A proline at the end of a target strand lay under the starting binder, which packed side chains against it and hydrogen-bonded to its backbone. The target was a SpoVG family protein from Candidatus Saccharibacteria, possibly a single domain of it, and the binder was a helical miniprotein of 76 residues.

Target sequence: MTVSEVNITPVKPTDGLVAFANCVIDGQLYVGSLGVHQLLNGTGYRITYPTKRIGSRQLNYFHPVTKEAGKLIEQAVVAKCIELFERSDEQYDRHSKTTHTRT

Starting binder: SELERALEKILDMALEYYGGMSPEGQRALEEALAELIRRDPEEARRFFRNNLRGMAPAKRLASAVVIDKAYKILAQ

This is the structural model for those sequences.
């Protein structure tokens, strides 16, 4: 399974939720509304999958059915966050033209 | 400086408001940051270098996203 086209949309923090993510699975299936939660230690993230309330239950619209699939999605989202931090750190060392050619 | 205050304000808005904005509002914030960067690219780079790593994690993430989009606008 491949995870690509990861996009991060930050939100005002609420109960650890700091962003939503979306991505493409195997180049074919768009999945969105992944909750990105900051861990209490401040160094990691956890991913939640979108839910619908039906009565007293919260039911997932979709979710990974294997630990491997869930880990790959989490790793892809975390890798995008790291990429964004690294780009921000590198901006003071580079021309805008160089930055343009690396997206 | 006036540029530093403007940059701080935009990044505060990124944390507080960006995720709740319409697509048009998000673009407006991104373009505003791009314009501030364009006015003094060296000072903007120094500001980010000096301030991003010290931000709370949620603000750092929101800032990194909007900064990335602003530089993409400048590269067009």
């Amino acid at each position: 399974m491949t995870v690509s086209e990861v996009n991060i949309t930050p939100v005002k923090p609420t109960d650890g939720l700091v962003a939503f993510a979306n991505c493409v699975i195997d180049g074919q299936l768009y999945v969105g509304s992944l909750g990105v939660h900051q861990l209490l230690n401040g160094t990691g993230y956890r991913i939640t999958y979108p839910t619908k309330r039906i009565g007293s239950r919260q039911l997932n619209y979709f979710h990974p059915v294997t630990k491997e699939a869930g880990k790959l999605i989490e790793q892809a989202v975390v890798a995008k966050c790291i990429e964004l931090f690294e780009r921000s750190d590198e901006q003071y060392d580079r021309h805008s033209k160089t930055t343009h050619t690396r997206t | 400086s006036e540029l530093e205050r403007a940059l701080e304000k935009i990044l505060d808005m990124a944390l507080e408001y960006y995720g709740g904005m319409s697509p048009e509002g998000q673009r407006a914030l991104e373009e505003a940051l791009a314009e501030l960067i364009r006015r003094d690219p060296e000072e903007a780079r120094r500001f980010f270098r000096n301030n991003l790593r010290g931000m709370a994690p949620a603000k750092r993430l929101a800032s990194a996203v909007v900064i990335d989009k602003a530089y993409k606008i400048l590269a067009q």

That proline, Pro10, and the loop after it met binder helices 1 and 4. Helices 3 and 4 covered the target's Cys81 to Tyr92 stretch. Nothing here was measured: all structures and effects on binding were a prediction model's guesses, presumably reasonable ones. Each step made substitutions in the parent, the best design up to that point.

Step 1 combined E16K and P57Q. Binder Glu16 had formed a salt bridge with target Lys12, and Pro57 had rested on target Gln38. The result was a large predicted loss, with no reliable placement of the binder. Lysine facing lysine may have been repulsive, though the proline substitution could also have contributed.

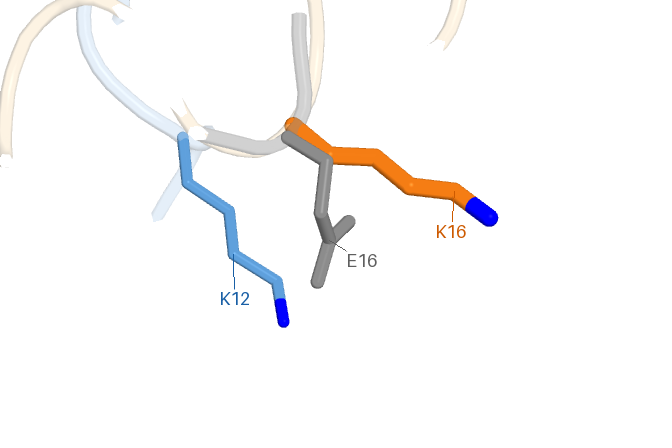
E16K overlaid on the parent's pose near target Lys12, with the old side chain gray, the new one orange and target residues blue. Here and below, any dashes link polar atoms that lie close in one sampled model; a bond that most other predictions lack is treated as absent in the text.

Step 2 put R60Y and V65W into helix 4. Arg60 had lain against target Phe85 and paired with Asp89, while Val65 had covered target Ile8 and Pro10. The variant came out far behind in the prediction, and its pose was uncertain. A missing salt bridge and crowding at the strand were both plausible causes.

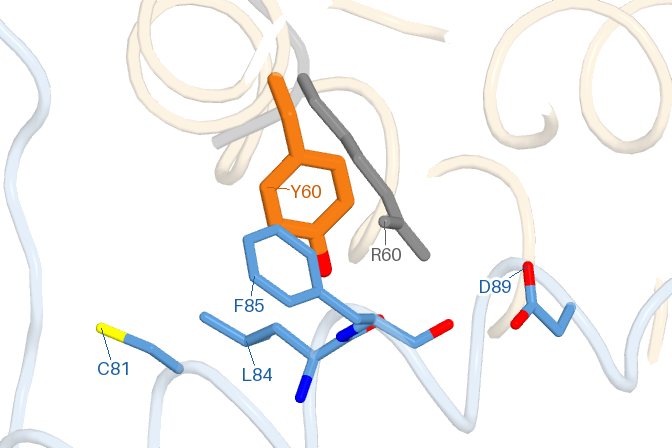
R60Y overlaid on the parent's pose, with target Cys81, Leu84, Phe85 and Asp89.

In step 3, Y71R replaced a helix 4 tyrosine that had leaned on target Gln91. Predicted affinity increased greatly, and the variant became the parent. Arg71 hydrogen-bonded to the backbone of target Arg87, while binder Arg45 lost contact with target Tyr92. Arginine's long reach and hydrogen-bond donors probably suited an exposed carbonyl near the end of the target helix.

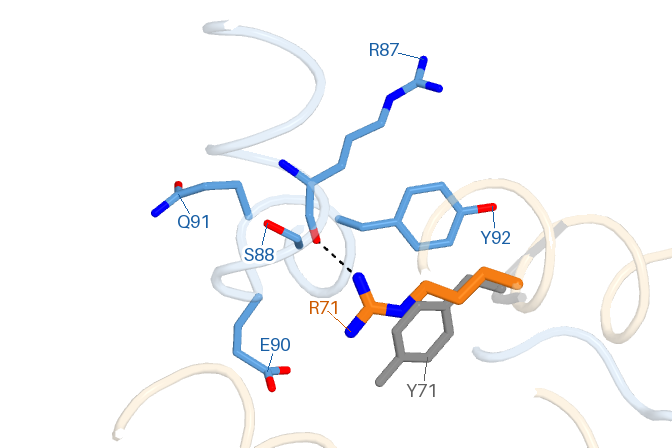
Y71R beside target Arg87, Ser88, Gln91 and Tyr92.

Step 4 paired G20S in helix 1 with Q26R in helix 2, where neither old residue had touched the target consistently. The pair gave a predicted gain and was carried forward. Ser20 still had no stable contact, and Arg26 only grazed target Thr9. Elsewhere, binder Arg45 regained target Tyr92, and binder Lys72 no longer sat near the like charge of target Arg87. The benefit may have been indirect and could not be assigned to either substitution.

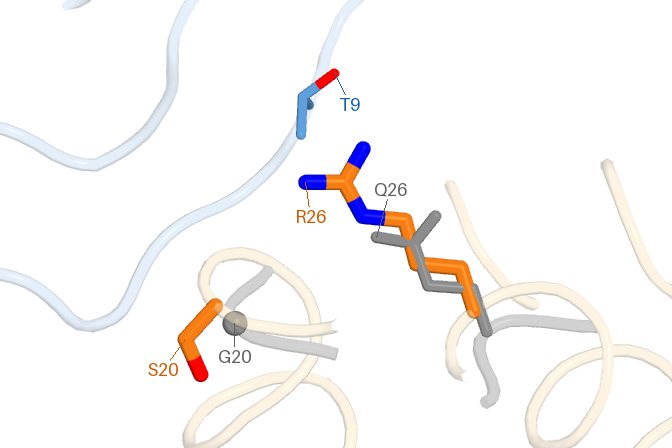
Q26R and G20S, with target Thr9.

Step 5 made L52Y in helix 3, where leucine had sat against target Ser88. By the model, this design was much less likely to bind. Tyr52 hydrogen-bonded to the backbone of target Phe85, and binder Phe48 reached target Tyr92. However, binder Arg60 lost its salt bridge to target Asp89, and binder Leu61 left target Ile8 and Cys81. The larger ring seemed to have unseated helix 4.

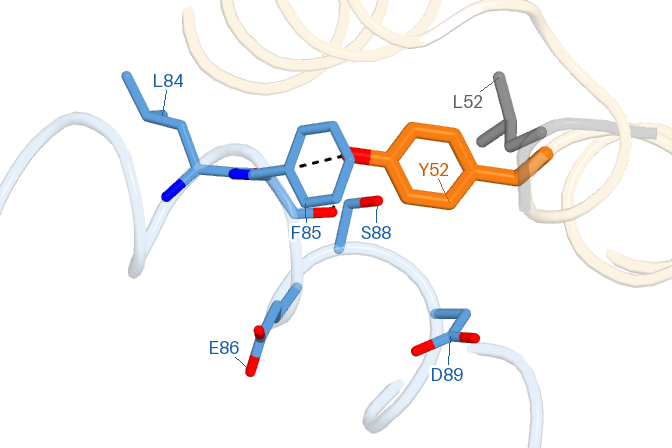
L52Y among target Leu84, Phe85, Ser88 and Asp89.

Step 6, L52V, shortened the same leucine over target Ser88. The prediction was essentially unchanged, and the parent was kept. Valine only brushed Ser88, and binder Lys72 came near the positive charges of target Lys80 and Arg87. Close packing at position 52 was apparently dispensable.

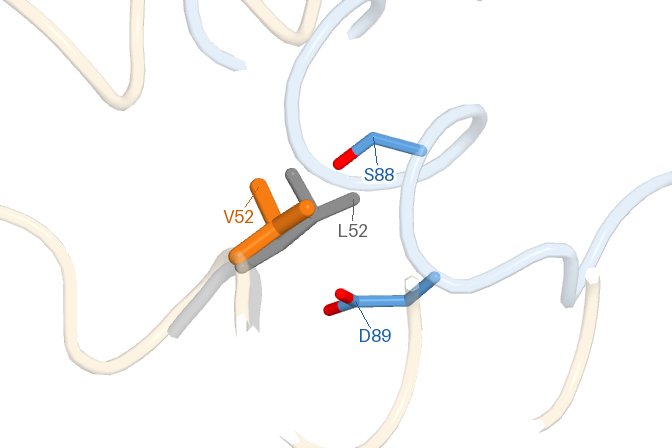
L52V next to target Ser88 and Asp89.

Step 7 changed helix 1 with L15M and Y18L. In the parent, Leu15 touched target Pro13, and Tyr18 spanned target Thr9 and Pro10. The pair was predicted to destabilize the complex severely. Met15 still met Pro13, but Leu18 retained only Pro10. Aromatic rings stack well on proline, so removing the tyrosine may have been costly, although the methionine's share was unknown.

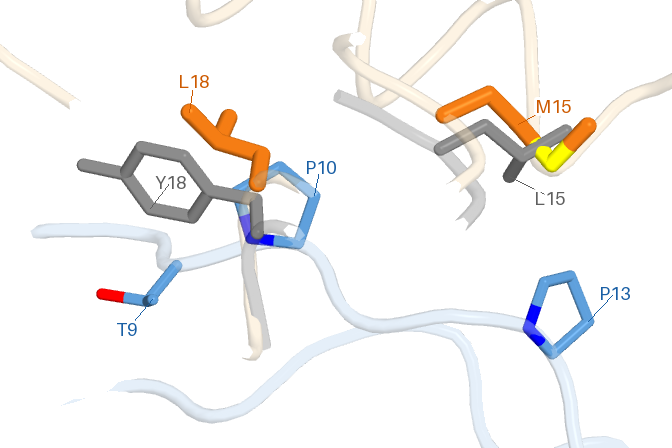
L15M and Y18L facing target Thr9, Pro10 and Pro13.

Step 8 joined R26K to L52Y, replacing the arginine that skimmed target Thr9 and the leucine on target Ser88. A large predicted loss followed, and the model settled on no clear pose. Tyr52 alone had been similarly damaging, so this said little about Lys26.

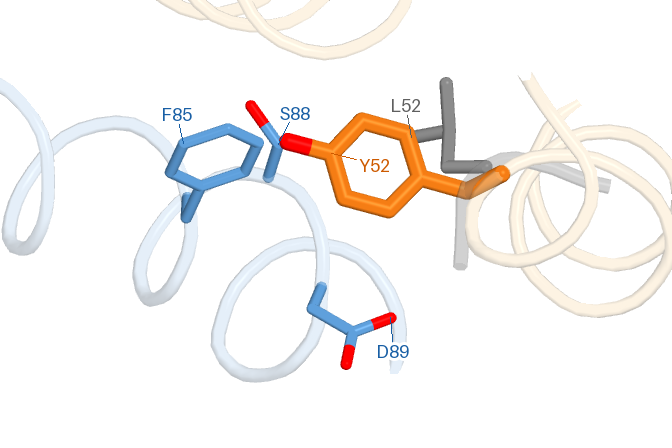
L52Y with target Phe85, Ser88 and Asp89.

Step 9 introduced R60F at the arginine that bridged target Phe85 and Asp89. Predicted affinity decreased sharply, leaving no trustworthy contacts to read. Like the tyrosine in step 2, phenylalanine offered a surface for packing but no positive charge, which suggested that the pairing with Asp89 mattered.

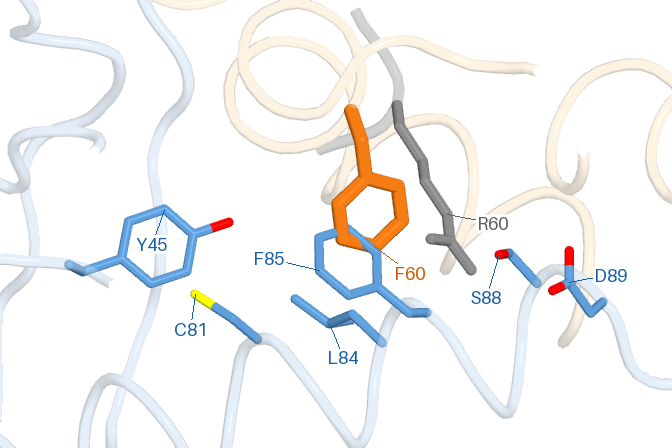
R60F overlaid on the parent's pose, near target Tyr45, Phe85, Ser88 and Asp89.

In step 10, L15E replaced the leucine lying on target Pro13. The variant came out behind in the prediction. Glu15 made only glancing contact with target Val11, Lys12 and Pro13. A carboxylate was probably a poor cover for the nonpolar proline ring, and no salt bridge with Lys12 appeared in compensation.

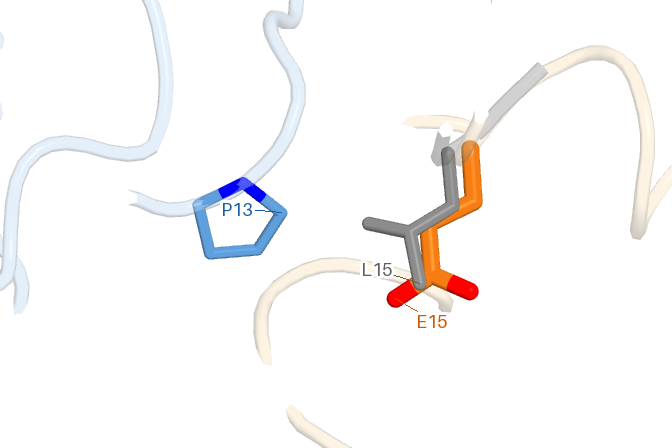
L15E beside target Pro13.

Step 11 combined P57H and A58L early in helix 4. Pro57 by then touched target Gln38 only lightly, while Ala58 nestled against target Pro13 and Val18. The model rated binding far less likely and could not place the binder with confidence. Leucine may have overfilled the alanine's space, or the helix may have needed its rigid proline.

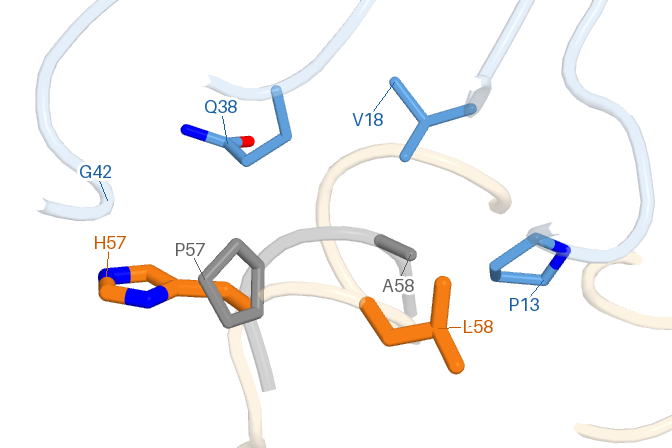
P57H and A58L overlaid on the parent's pose, with target Pro13, Val18 and Gln38.

Step 12 made E16R and P57A, at the glutamate paired with target Lys12 and the proline bordering target Gln38. The predicted loss was large, and no dependable pose emerged. As in step 1, charge reversal opposite Lys12 was a likely cause, but both steps also removed Pro57, so the effects remained entangled.

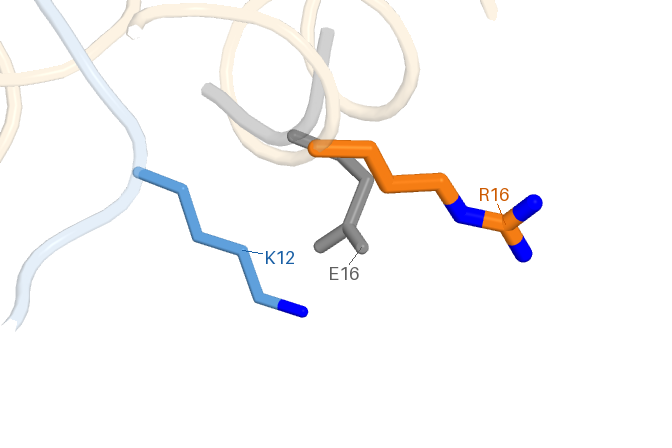
E16R overlaid on the parent's pose, opposite target Lys12.

Step 13, A58Y, changed only the alanine against target Pro13 and Val18. It was predicted to destabilize the complex strongly. Tyr58 kept those partners and added a hydrogen bond, involving backbone, with target Gln38. Binder Leu61, however, traded target Ile8 and Phe85 for Tyr45. Binder Arg60 bonded to the target's Phe85 backbone, binder Arg45 lost target Tyr92, and binder Lys72 approached target Lys80. Bulk at position 58 probably shifted helix 4, a reading also consistent with step 11.

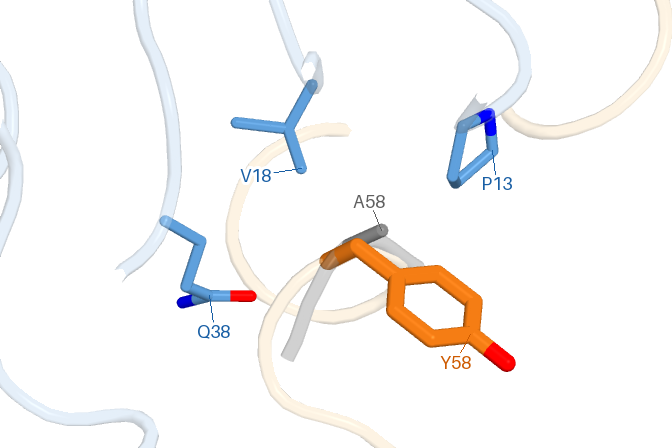
A58Y against target Pro13, Val18 and Gln38.

Step 14 brought together L15W and R53K. Leu15 had covered target Pro13, and Arg53 in helix 3 had lain against target Asp89. This variant fell far behind the parent in the prediction. Trp15 stayed on Pro13, whereas Lys53 scarcely reached target Asp89 and Tyr92. Tryptophan's bulk or lysine's looser contact might have been responsible, but the contacts did not explain so large an effect.

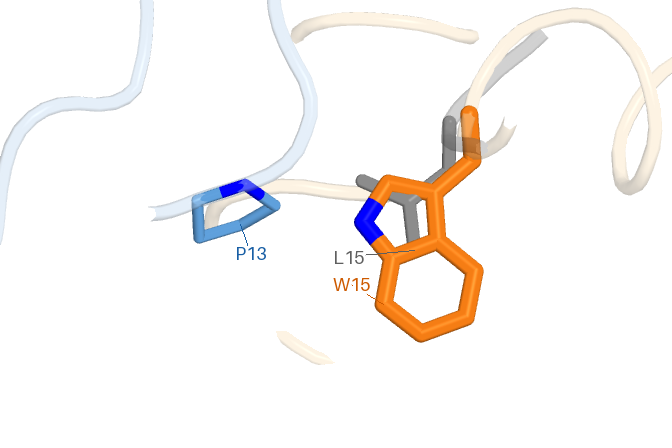
L15W next to target Pro13.

In step 15, Y18R replaced the binder's ring over target Thr9 and Pro10. Predicted affinity decreased steeply, and the binder's position became uncertain. This single substitution supported the inference from step 7 that the strand was best met by an aromatic face.

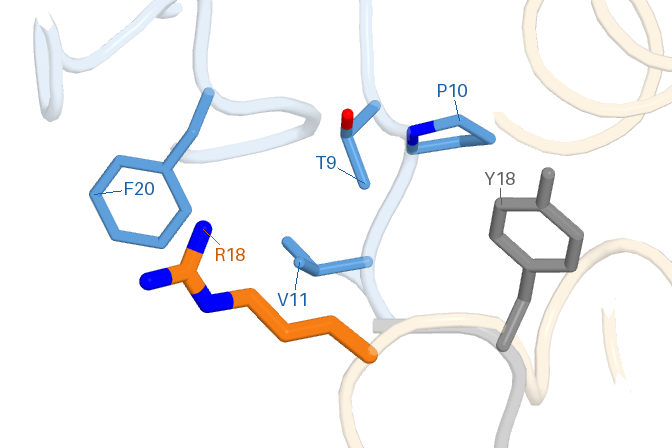
Y18R overlaid on the parent's pose, with target Thr9, Pro10, Val11 and Phe20.

Step 16 made R49A in helix 3, at an arginine that only grazed target Gln91 in the parent. The two designs came out about level in the prediction, and the parent was retained. Ala49 faintly touched target Asp89 and Gln91, binder Arg45 lost target Tyr92, and binder Lys72 neared target Arg87. The long side chain at position 49 appeared to contribute little.

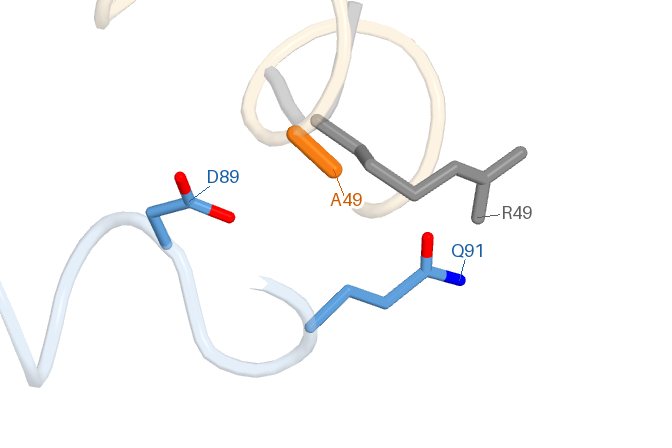
R49A near target Asp89 and Gln91.

The best design overall was the parent established in step 4. It carried G20S, Q26R and Y71R, had a confidently modelled interface, and came out far ahead of the start in the prediction.

Final binder: SELERALEKILDMALEYYGSMSPEGRRALEEALAELIRRDPEEARRFFRNNLRGMAPAKRLASAVVIDKARKILAQ

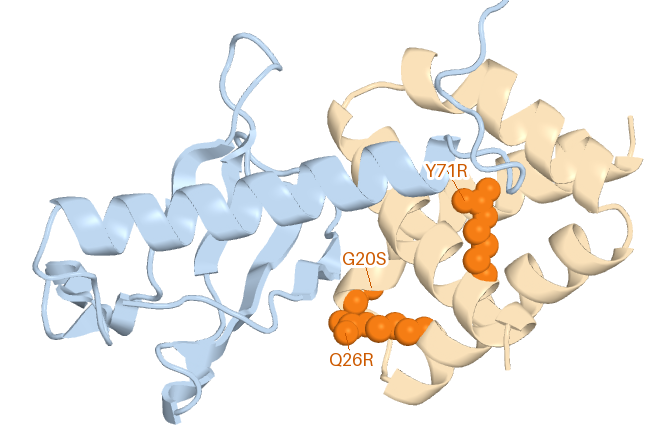
The final complex, with the target pale blue, the binder pale orange and the side chains changed from the start as orange spheres.

Along the target's strand and loop, the predictions favored a binder with aromatic Tyr18 over Thr9 and Pro10, nonpolar Leu15 on Pro13, and small Ala58 against Pro13 and Val18. An acid at binder position 16, facing target Lys12, and a proline at 57 also looked worth keeping, though they were only changed together. Along the target helix, the predictions favored arginine at binder position 60, spanning Phe85 and Asp89, and at 71, reaching the Arg87 backbone. Binder Ser20 and Arg26 helped as a pair.

Binder Leu61, Ala62, Ala64 and Val65 supplied the nonpolar middle of the modelled interface, flanked by Gly19 bonded to target Pro10 and Asp68 paired with target Arg87, but none was tested alone. Smaller side chains were tolerated at binder positions 49 and 52. The predictions argued against large rings at 52 or 58, a carboxylate at 15, and giving up the ring at 18 or the charge at 60. New hydrogen bonds did not compensate in the variants where Leu61 lost part of its nonpolar packing.